Recognition of an HPr phosphocarrier protein by a helical minibinder

An exposed leucine near the end of a helix marks the middle of this site on the target, an HPr family phosphocarrier protein from Actinomycetes. Its partner is a minibinder of 67 residues. All complexes described here are computer models, and the binding outcomes are predictions drawn from them, not measurements.

Target sequence: MYVEEFRVARPLTVDSAEELLLAMLGYTSRITVSSNGRSVNAPLLPTCSDVLRLRAGSVVTVTVEQGHRPEIDEDRLALREFVDRFQELTGG

Starting binder sequence: GPSVEEELEVAEILRKADLESKRRIVRAARAALLGRISREDFRAVVRENTDRPDLIDAFEAHFGLDQ

The two are predicted to dock like this:
């Protein structure tokens, strides 16, 4: 299990969240995004960014686990790509 | 549920799919998770946008629709 915490400058838009999901389709990892005491699984982000109540300065936690390719450390690779793209889209 | 091998195969299919097929499948998965369309409607979208209908259960698992 890998976890990373960071701040964002703005929330995801529906389009930005969809772009993120498209980039992550090749991973088998289970990705959970948490903020403000709420959590959503990554596939729901395009609809549920409002559920996380993200705004400038919000703290976001990403958890990645249960990827089926531990021999390549899939969960670490998935976390790095997901967080990098998430921060690109949210100005973090 | 689907085997690990089937889930890996689905991830590879999705990674290689053309952008429009990816978008259709992702949008359908989201709609199904929100209850806006049925799982059967999601399955139809997968069948229309892949050549592997035999992996349909693994596609549902990939998006968390098998709960």
């Amino acid at each position: 299990m890998y976890v990373e915490e960071f701040r964002v400058a703005r929330p995801l838009t529906v389009d930005s969240a969809e772009e993120l999901l498209l980039a992550m389709l090749g991973y088998t990892s289970r990705i959970t995004v948490s903020s403000n005491g709420r959590s959503v699984n990554a596939p729901l982000l395009p609809t549920c960014s409002d559920v996380l109540r993200l705004r400038a300065g919000s703290v976001v936690t990403v958890t990645v686990e249960q990827g089926h390719r531990p021999e390549i450390d899939e969960d670490r690779l998935a976390l790095r790509e997901f967080v990098d793209r998430f921060q690109e889209l949210t100005g973090g | 549920g689907p085997s690990v091998e089937e889930e890996l195969e689905v991830a590879e299919i999705l990674r290689k799919a053309d952008l429009e097929s990816k978008r259709r499948i992702v949008r359908a998965a989201r709609a199904a998770l929100l209850g806006r369309i049925s799982r059967e409607d999601f399955r139809a979208v997968v069948r229309e946008n892949t050549d592997r209908p035999d992996l349909i259960d693994a596609f549902e698992a990939h998006f968390g629709l098998d709960q």

That leucine is target L25. Binder L14, K22 and F63 surround it, and binder H62 hydrogen-bonds to its backbone. On one side, the binder's first helix lies along target loop residues G26, H68 and R69. On the other, its second helix crosses target E18, L21 and L22 and reaches L44, P46 and T47. Each variant changes the binder and is compared with the baseline, the best design so far.

The variant L8N+A11M+R15N sharply decreases predicted affinity. In the baseline's first helix, L8 rests against target H68 and R69, while A11 and R15 cover target G26. The variant has no reliable placement on the target. A lost hydrophobic contact or crowding beside the glycine could be responsible, but the changes cannot be judged separately here.

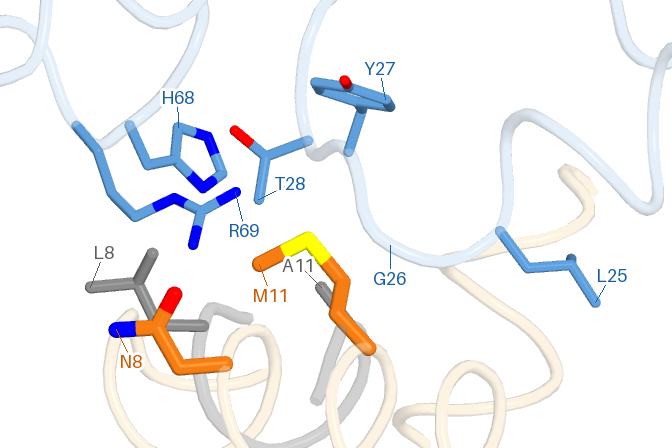
Binder changes A11M and L8N near target G26, H68 and R69, with old side chains in gray, new ones in orange and target residues in blue. The close-ups each come from a single predicted structure, whose polar contacts are dashed; the description keeps to bonds found in a majority of the models.

With L19M, predicted affinity stays about the same. The leucine, in the binder's second helix, only grazes target L22, and methionine finds no lasting contact. The position seems too peripheral for this exchange to matter, and leucine stays.

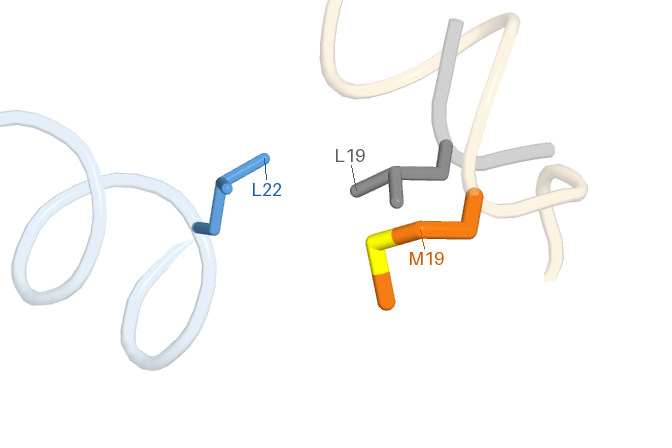
Binder change L19M beside target L22.

L8R+A11R+L14P brings a large decrease in predicted affinity. The original residues meet target H68 and R69, G26, and L25 respectively, whereas the variant's binding geometry is uncertain. Proline may disrupt the first helix, and the arginines bring bulk and positive charge toward target R69, though neither explanation is tested alone.

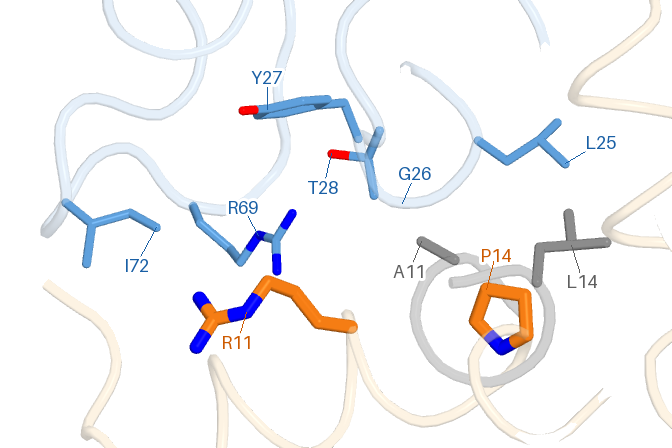
Binder changes A11R and L14P, overlaid on the baseline's pose, near target L25, G26, Y27 and R69.

D18S increases predicted affinity and becomes the baseline. Neither aspartate nor serine makes a steady target contact from this binder loop. Farther along, binder R30 gains contact with target V14 and a hydrogen bond to the backbone of target P46, and binder L33 reaches target T47, while binder R27 loses its packing against target E18. Serine may subtly reposition the second helix, which begins just after it, but any such effect is indirect.

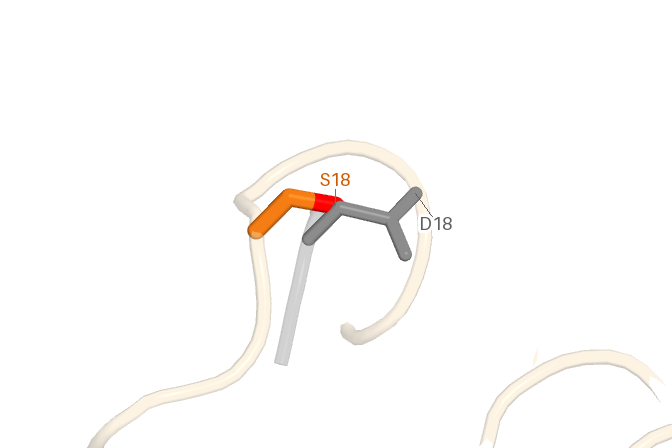
Binder change D18S, with no target residue close enough to be drawn.

When L33K is introduced, predicted affinity decreases steeply. The second-helix leucine lies against target L44 and T47, and lysine touches the same residues, so the contacts alone do not explain the loss. The likely cost is holding a charged group beside a hydrophobic patch, partly away from water. Leucine is retained.

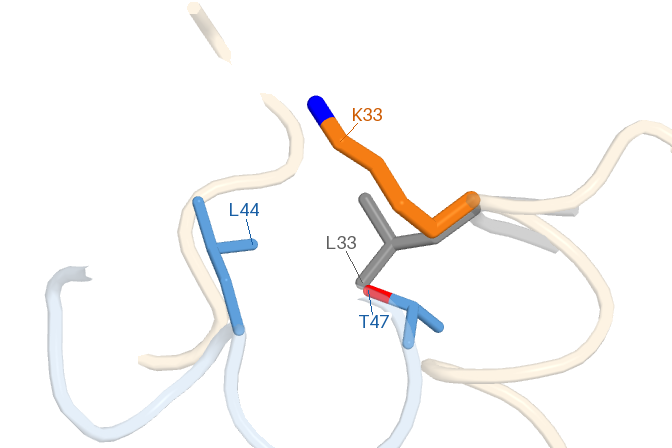
Binder change L33K against target L44 and T47.

K22E greatly decreases predicted affinity. The lysine extends from the second helix to lie against target L25, and with glutamate the complex can no longer be modeled with confidence. Lysine's long hydrocarbon stem can cover a leucine while its charge stays in water. Glutamate is shorter and may also be repelled by target E18 and E19.

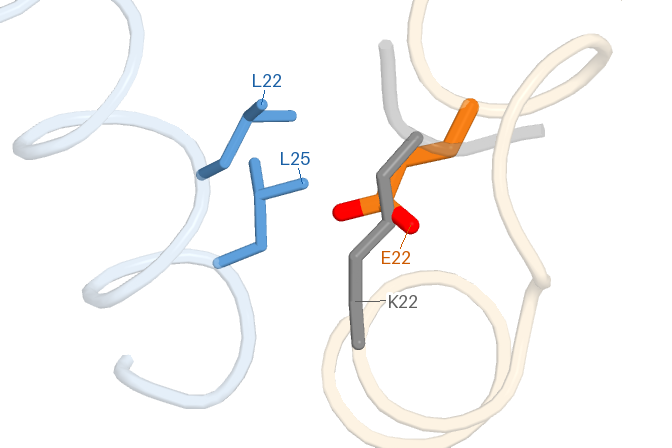
Binder change K22E near target L22 and L25.

For L8Q, the decrease in predicted affinity is large. Leucine's packing against target H68 and R69 gives way to a complex with no dependable arrangement. This single change shows the position to be sensitive in its own right. Together with the variants carrying asparagine and arginine here, it suggests that the histidine ring and arginine stem of the target favor a nonpolar partner.

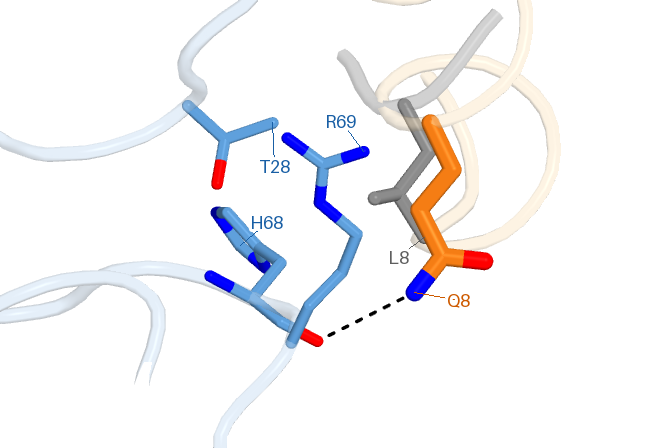
Binder change L8Q among target T28, H68 and R69.

F63L produces a large increase in predicted affinity and joins D18S in the baseline. Phenylalanine in the fourth helix presses against target L21 and L25, whereas leucine only brushes target L25 and P43. Added contact therefore cannot account for the gain. The rigid aromatic ring may fit awkwardly, with a smaller aliphatic group letting the surrounding interface settle.

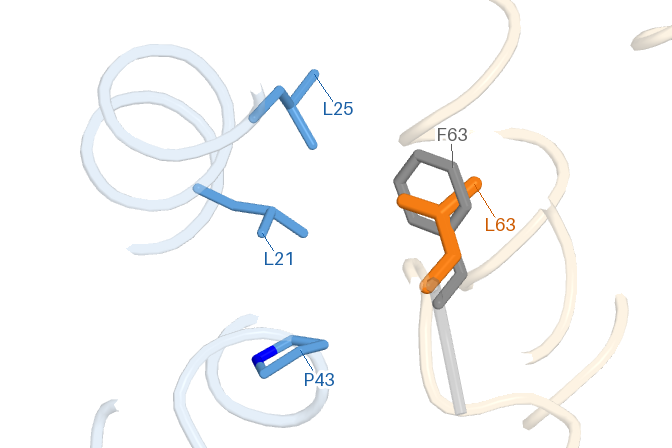
Binder change F63L near target L21, L25 and P43.

R27W leaves predicted affinity essentially unchanged. The second-helix arginine forms a salt bridge with target E18, and tryptophan replaces it with a hydrogen bond to the same residue. A neutral donor appears able to stand in for the charged one, but without an advantage it is not carried forward.

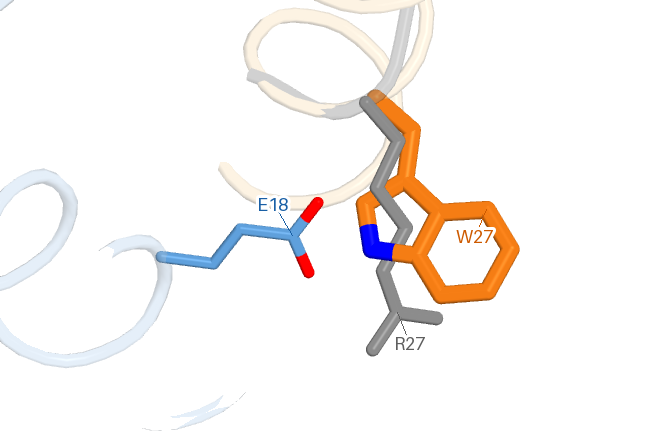
Binder change R27W beside target E18.

With D51G+E60A+L63M, predicted affinity increases, and all three changes enter the baseline. Methionine packs against target L25, which leucine only skimmed. Binder positions 51, in a loop, and 60, in the fourth helix, have no steady target contact before or after. Elsewhere, binder Q67 gains a hydrogen bond to target N41, and binder V26 loses contact with target L22. Flexible methionine may fill the space without the bulk of a ring, but removing two negative charges could also help, so the credit belongs to the set.

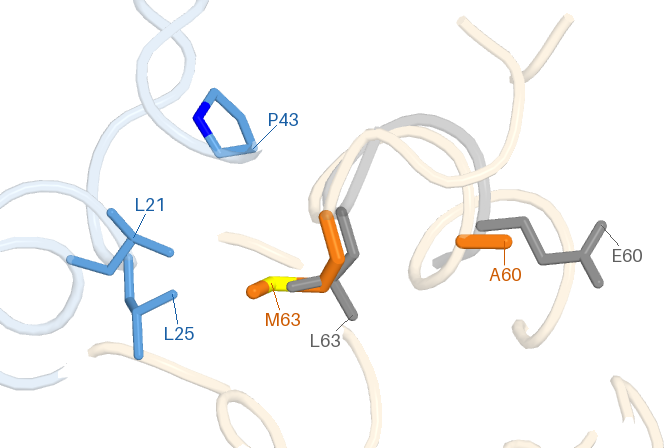
Binder changes L63M and E60A, with target L21, L25 and P43.

V4M makes no appreciable difference to predicted affinity. Both side chains lean on target H68 from the start of the first helix. The longer one finds no additional partner, and the baseline keeps valine.

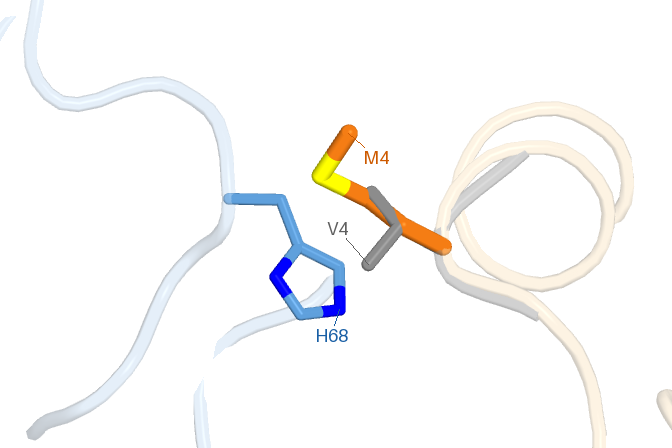
Binder change V4M beside target H68.

After H62K, predicted affinity holds about level. Histidine in the fourth helix touches target M24 and L25 and hydrogen-bonds to the L25 backbone. Lysine keeps the interactions with L25 and trades the M24 contact for a hydrogen bond to the backbone of target Y27. Either donor seems to suit the backbone carbonyls where the target helix ends, and histidine remains.

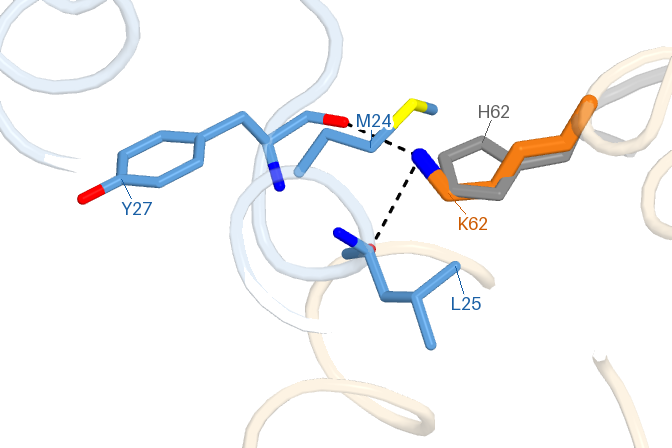
Binder change H62K near target M24, L25 and Y27.

A11Y+L34E+M63L decreases predicted affinity substantially. Alanine sits against target G26 and Y27, while tyrosine shifts to Y27 and T28. Binder V4 and E7 lose their packing on target H68, and binder L8 leaves target T28, as though the ring levers the first helix away. Glutamate at binder position 34 keeps little of leucine's contact with target T47, and leucine at 63 loosens the contact with target L25. Binder V26 regains target L22 and binder R30 pairs with target E18, but these gains do not compensate. Any of the three changes could contribute.

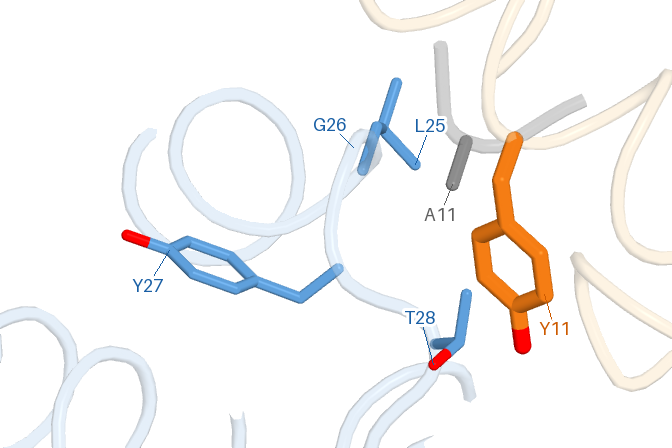
Binder change A11Y over target L25, G26, Y27 and T28.

The combination E7M+R27E+L33K causes a steep decrease in predicted affinity. Methionine gives up the glutamate's hydrogen bond to target H68 and only grazes H68 and T28. Charge reversal at binder position 27 removes the salt bridge to target E18, which pairs with binder R30 instead. Lysine again lies against target L44 and T47. L33K was strongly unfavorable alone and may explain much of the loss, leaving the cost of the other changes unknown.

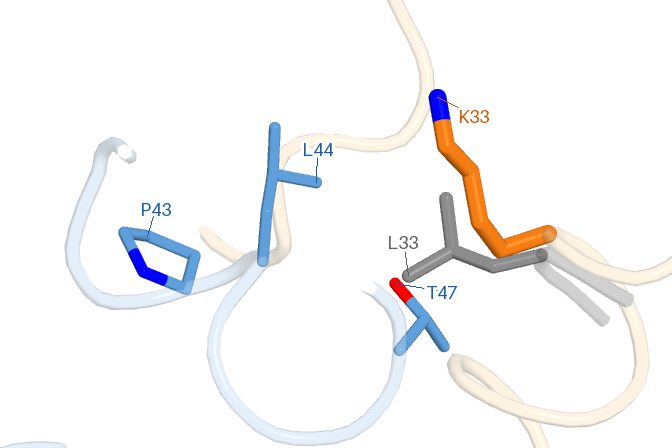
Binder change L33K near target P43, L44 and T47.

V26K decreases predicted affinity. Valine in the second helix nestles against target E18, L21 and L25. Lysine keeps these neighbors, reaches target L22 and forms a salt bridge with E18, as does binder R30. However, binder R27 loses its own bridge, and the first helix loses contact with target Y27 and T28. The new ion pairs probably fail to repay the cost of fitting a long, charged side chain among leucines, and valine stays.

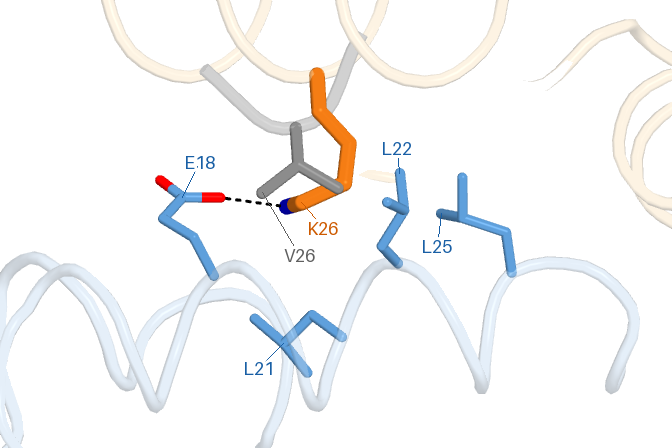
Binder change V26K among target E18, L21, L22 and L25.

With R23M, predicted affinity is much as before. The second-helix arginine pairs with target E19 and lies along target L22. Methionine gives up the salt bridge but packs against target E18, E19 and L22, and binder K22 also reaches L22. Extra packing plausibly offsets the lost ion pair, and the change is not adopted.

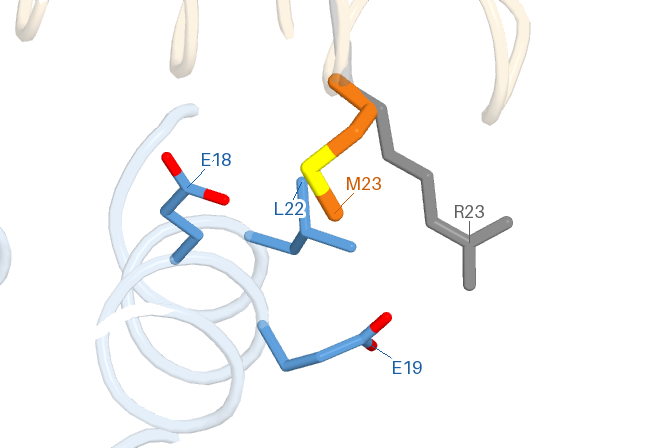
Binder change R23M near target E18, E19 and L22.

E7Q has little effect on predicted affinity. Like glutamate, glutamine extends from the first helix to touch target H68 and hydrogen-bond with it, which suggests that this contact does not need a negative charge. The baseline keeps glutamate.

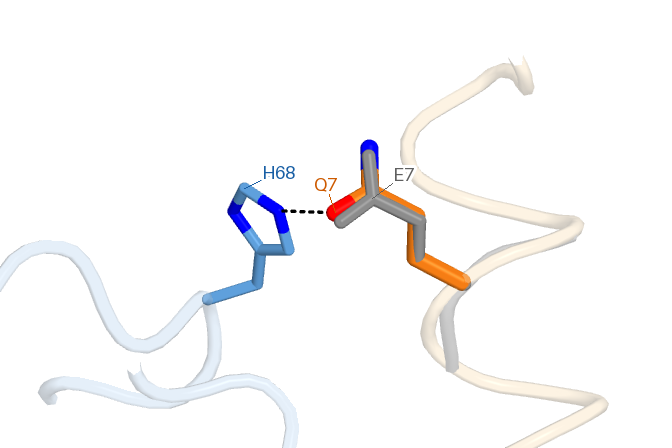
Binder change E7Q beside target H68.

The best design overall carries D18S+D51G+E60A+F63M relative to the start. Its predicted affinity is much higher, and its interface is modeled with confidence.

Final binder sequence: GPSVEEELEVAEILRKASLESKRRIVRAARAALLGRISREDFRAVVRENTGRPDLIDAFAAHMGLDQ

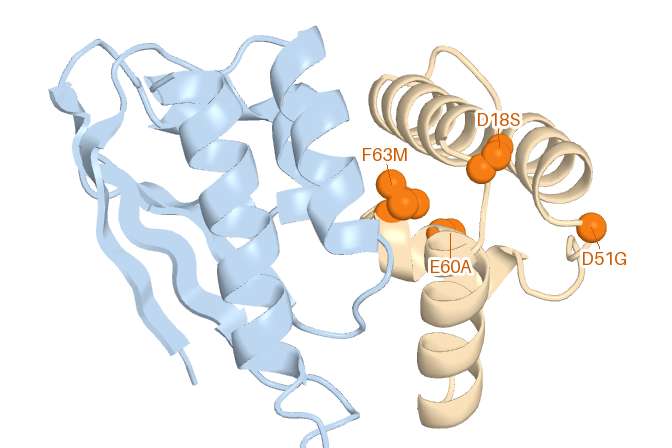
The final complex, with the target in pale blue, the binder in pale orange and the side chains that differ from the start as orange spheres.

The predictions favor a binder that surrounds target L25 with nonpolar surface, supplied by L14, V26, the stem of K22 and an aliphatic residue at position 63, where leucine or methionine is preferred to phenylalanine. On one flank, binder L8 covers target H68 and R69, and a small residue at 11 probably suits target G26, although larger ones appear only in combinations. On the other, binder L33 provides a hydrophobic partner for target L44 and T47, supported by binder R30 and L34. Away from the contact surface, serine is favored over aspartate at binder position 18.

The polar contacts allow more freedom. Binder position 7 accepts glutamate or glutamine, 27 arginine or tryptophan, and 62 histidine or lysine, each keeping a polar link to the target, while 23 can trade its salt bridge for packing. The changes to avoid are a polar residue at 8, glutamate at 22, and lysine at 26 or 33, where a charge placed against the target's leucines lowers predicted affinity even when the local contacts survive.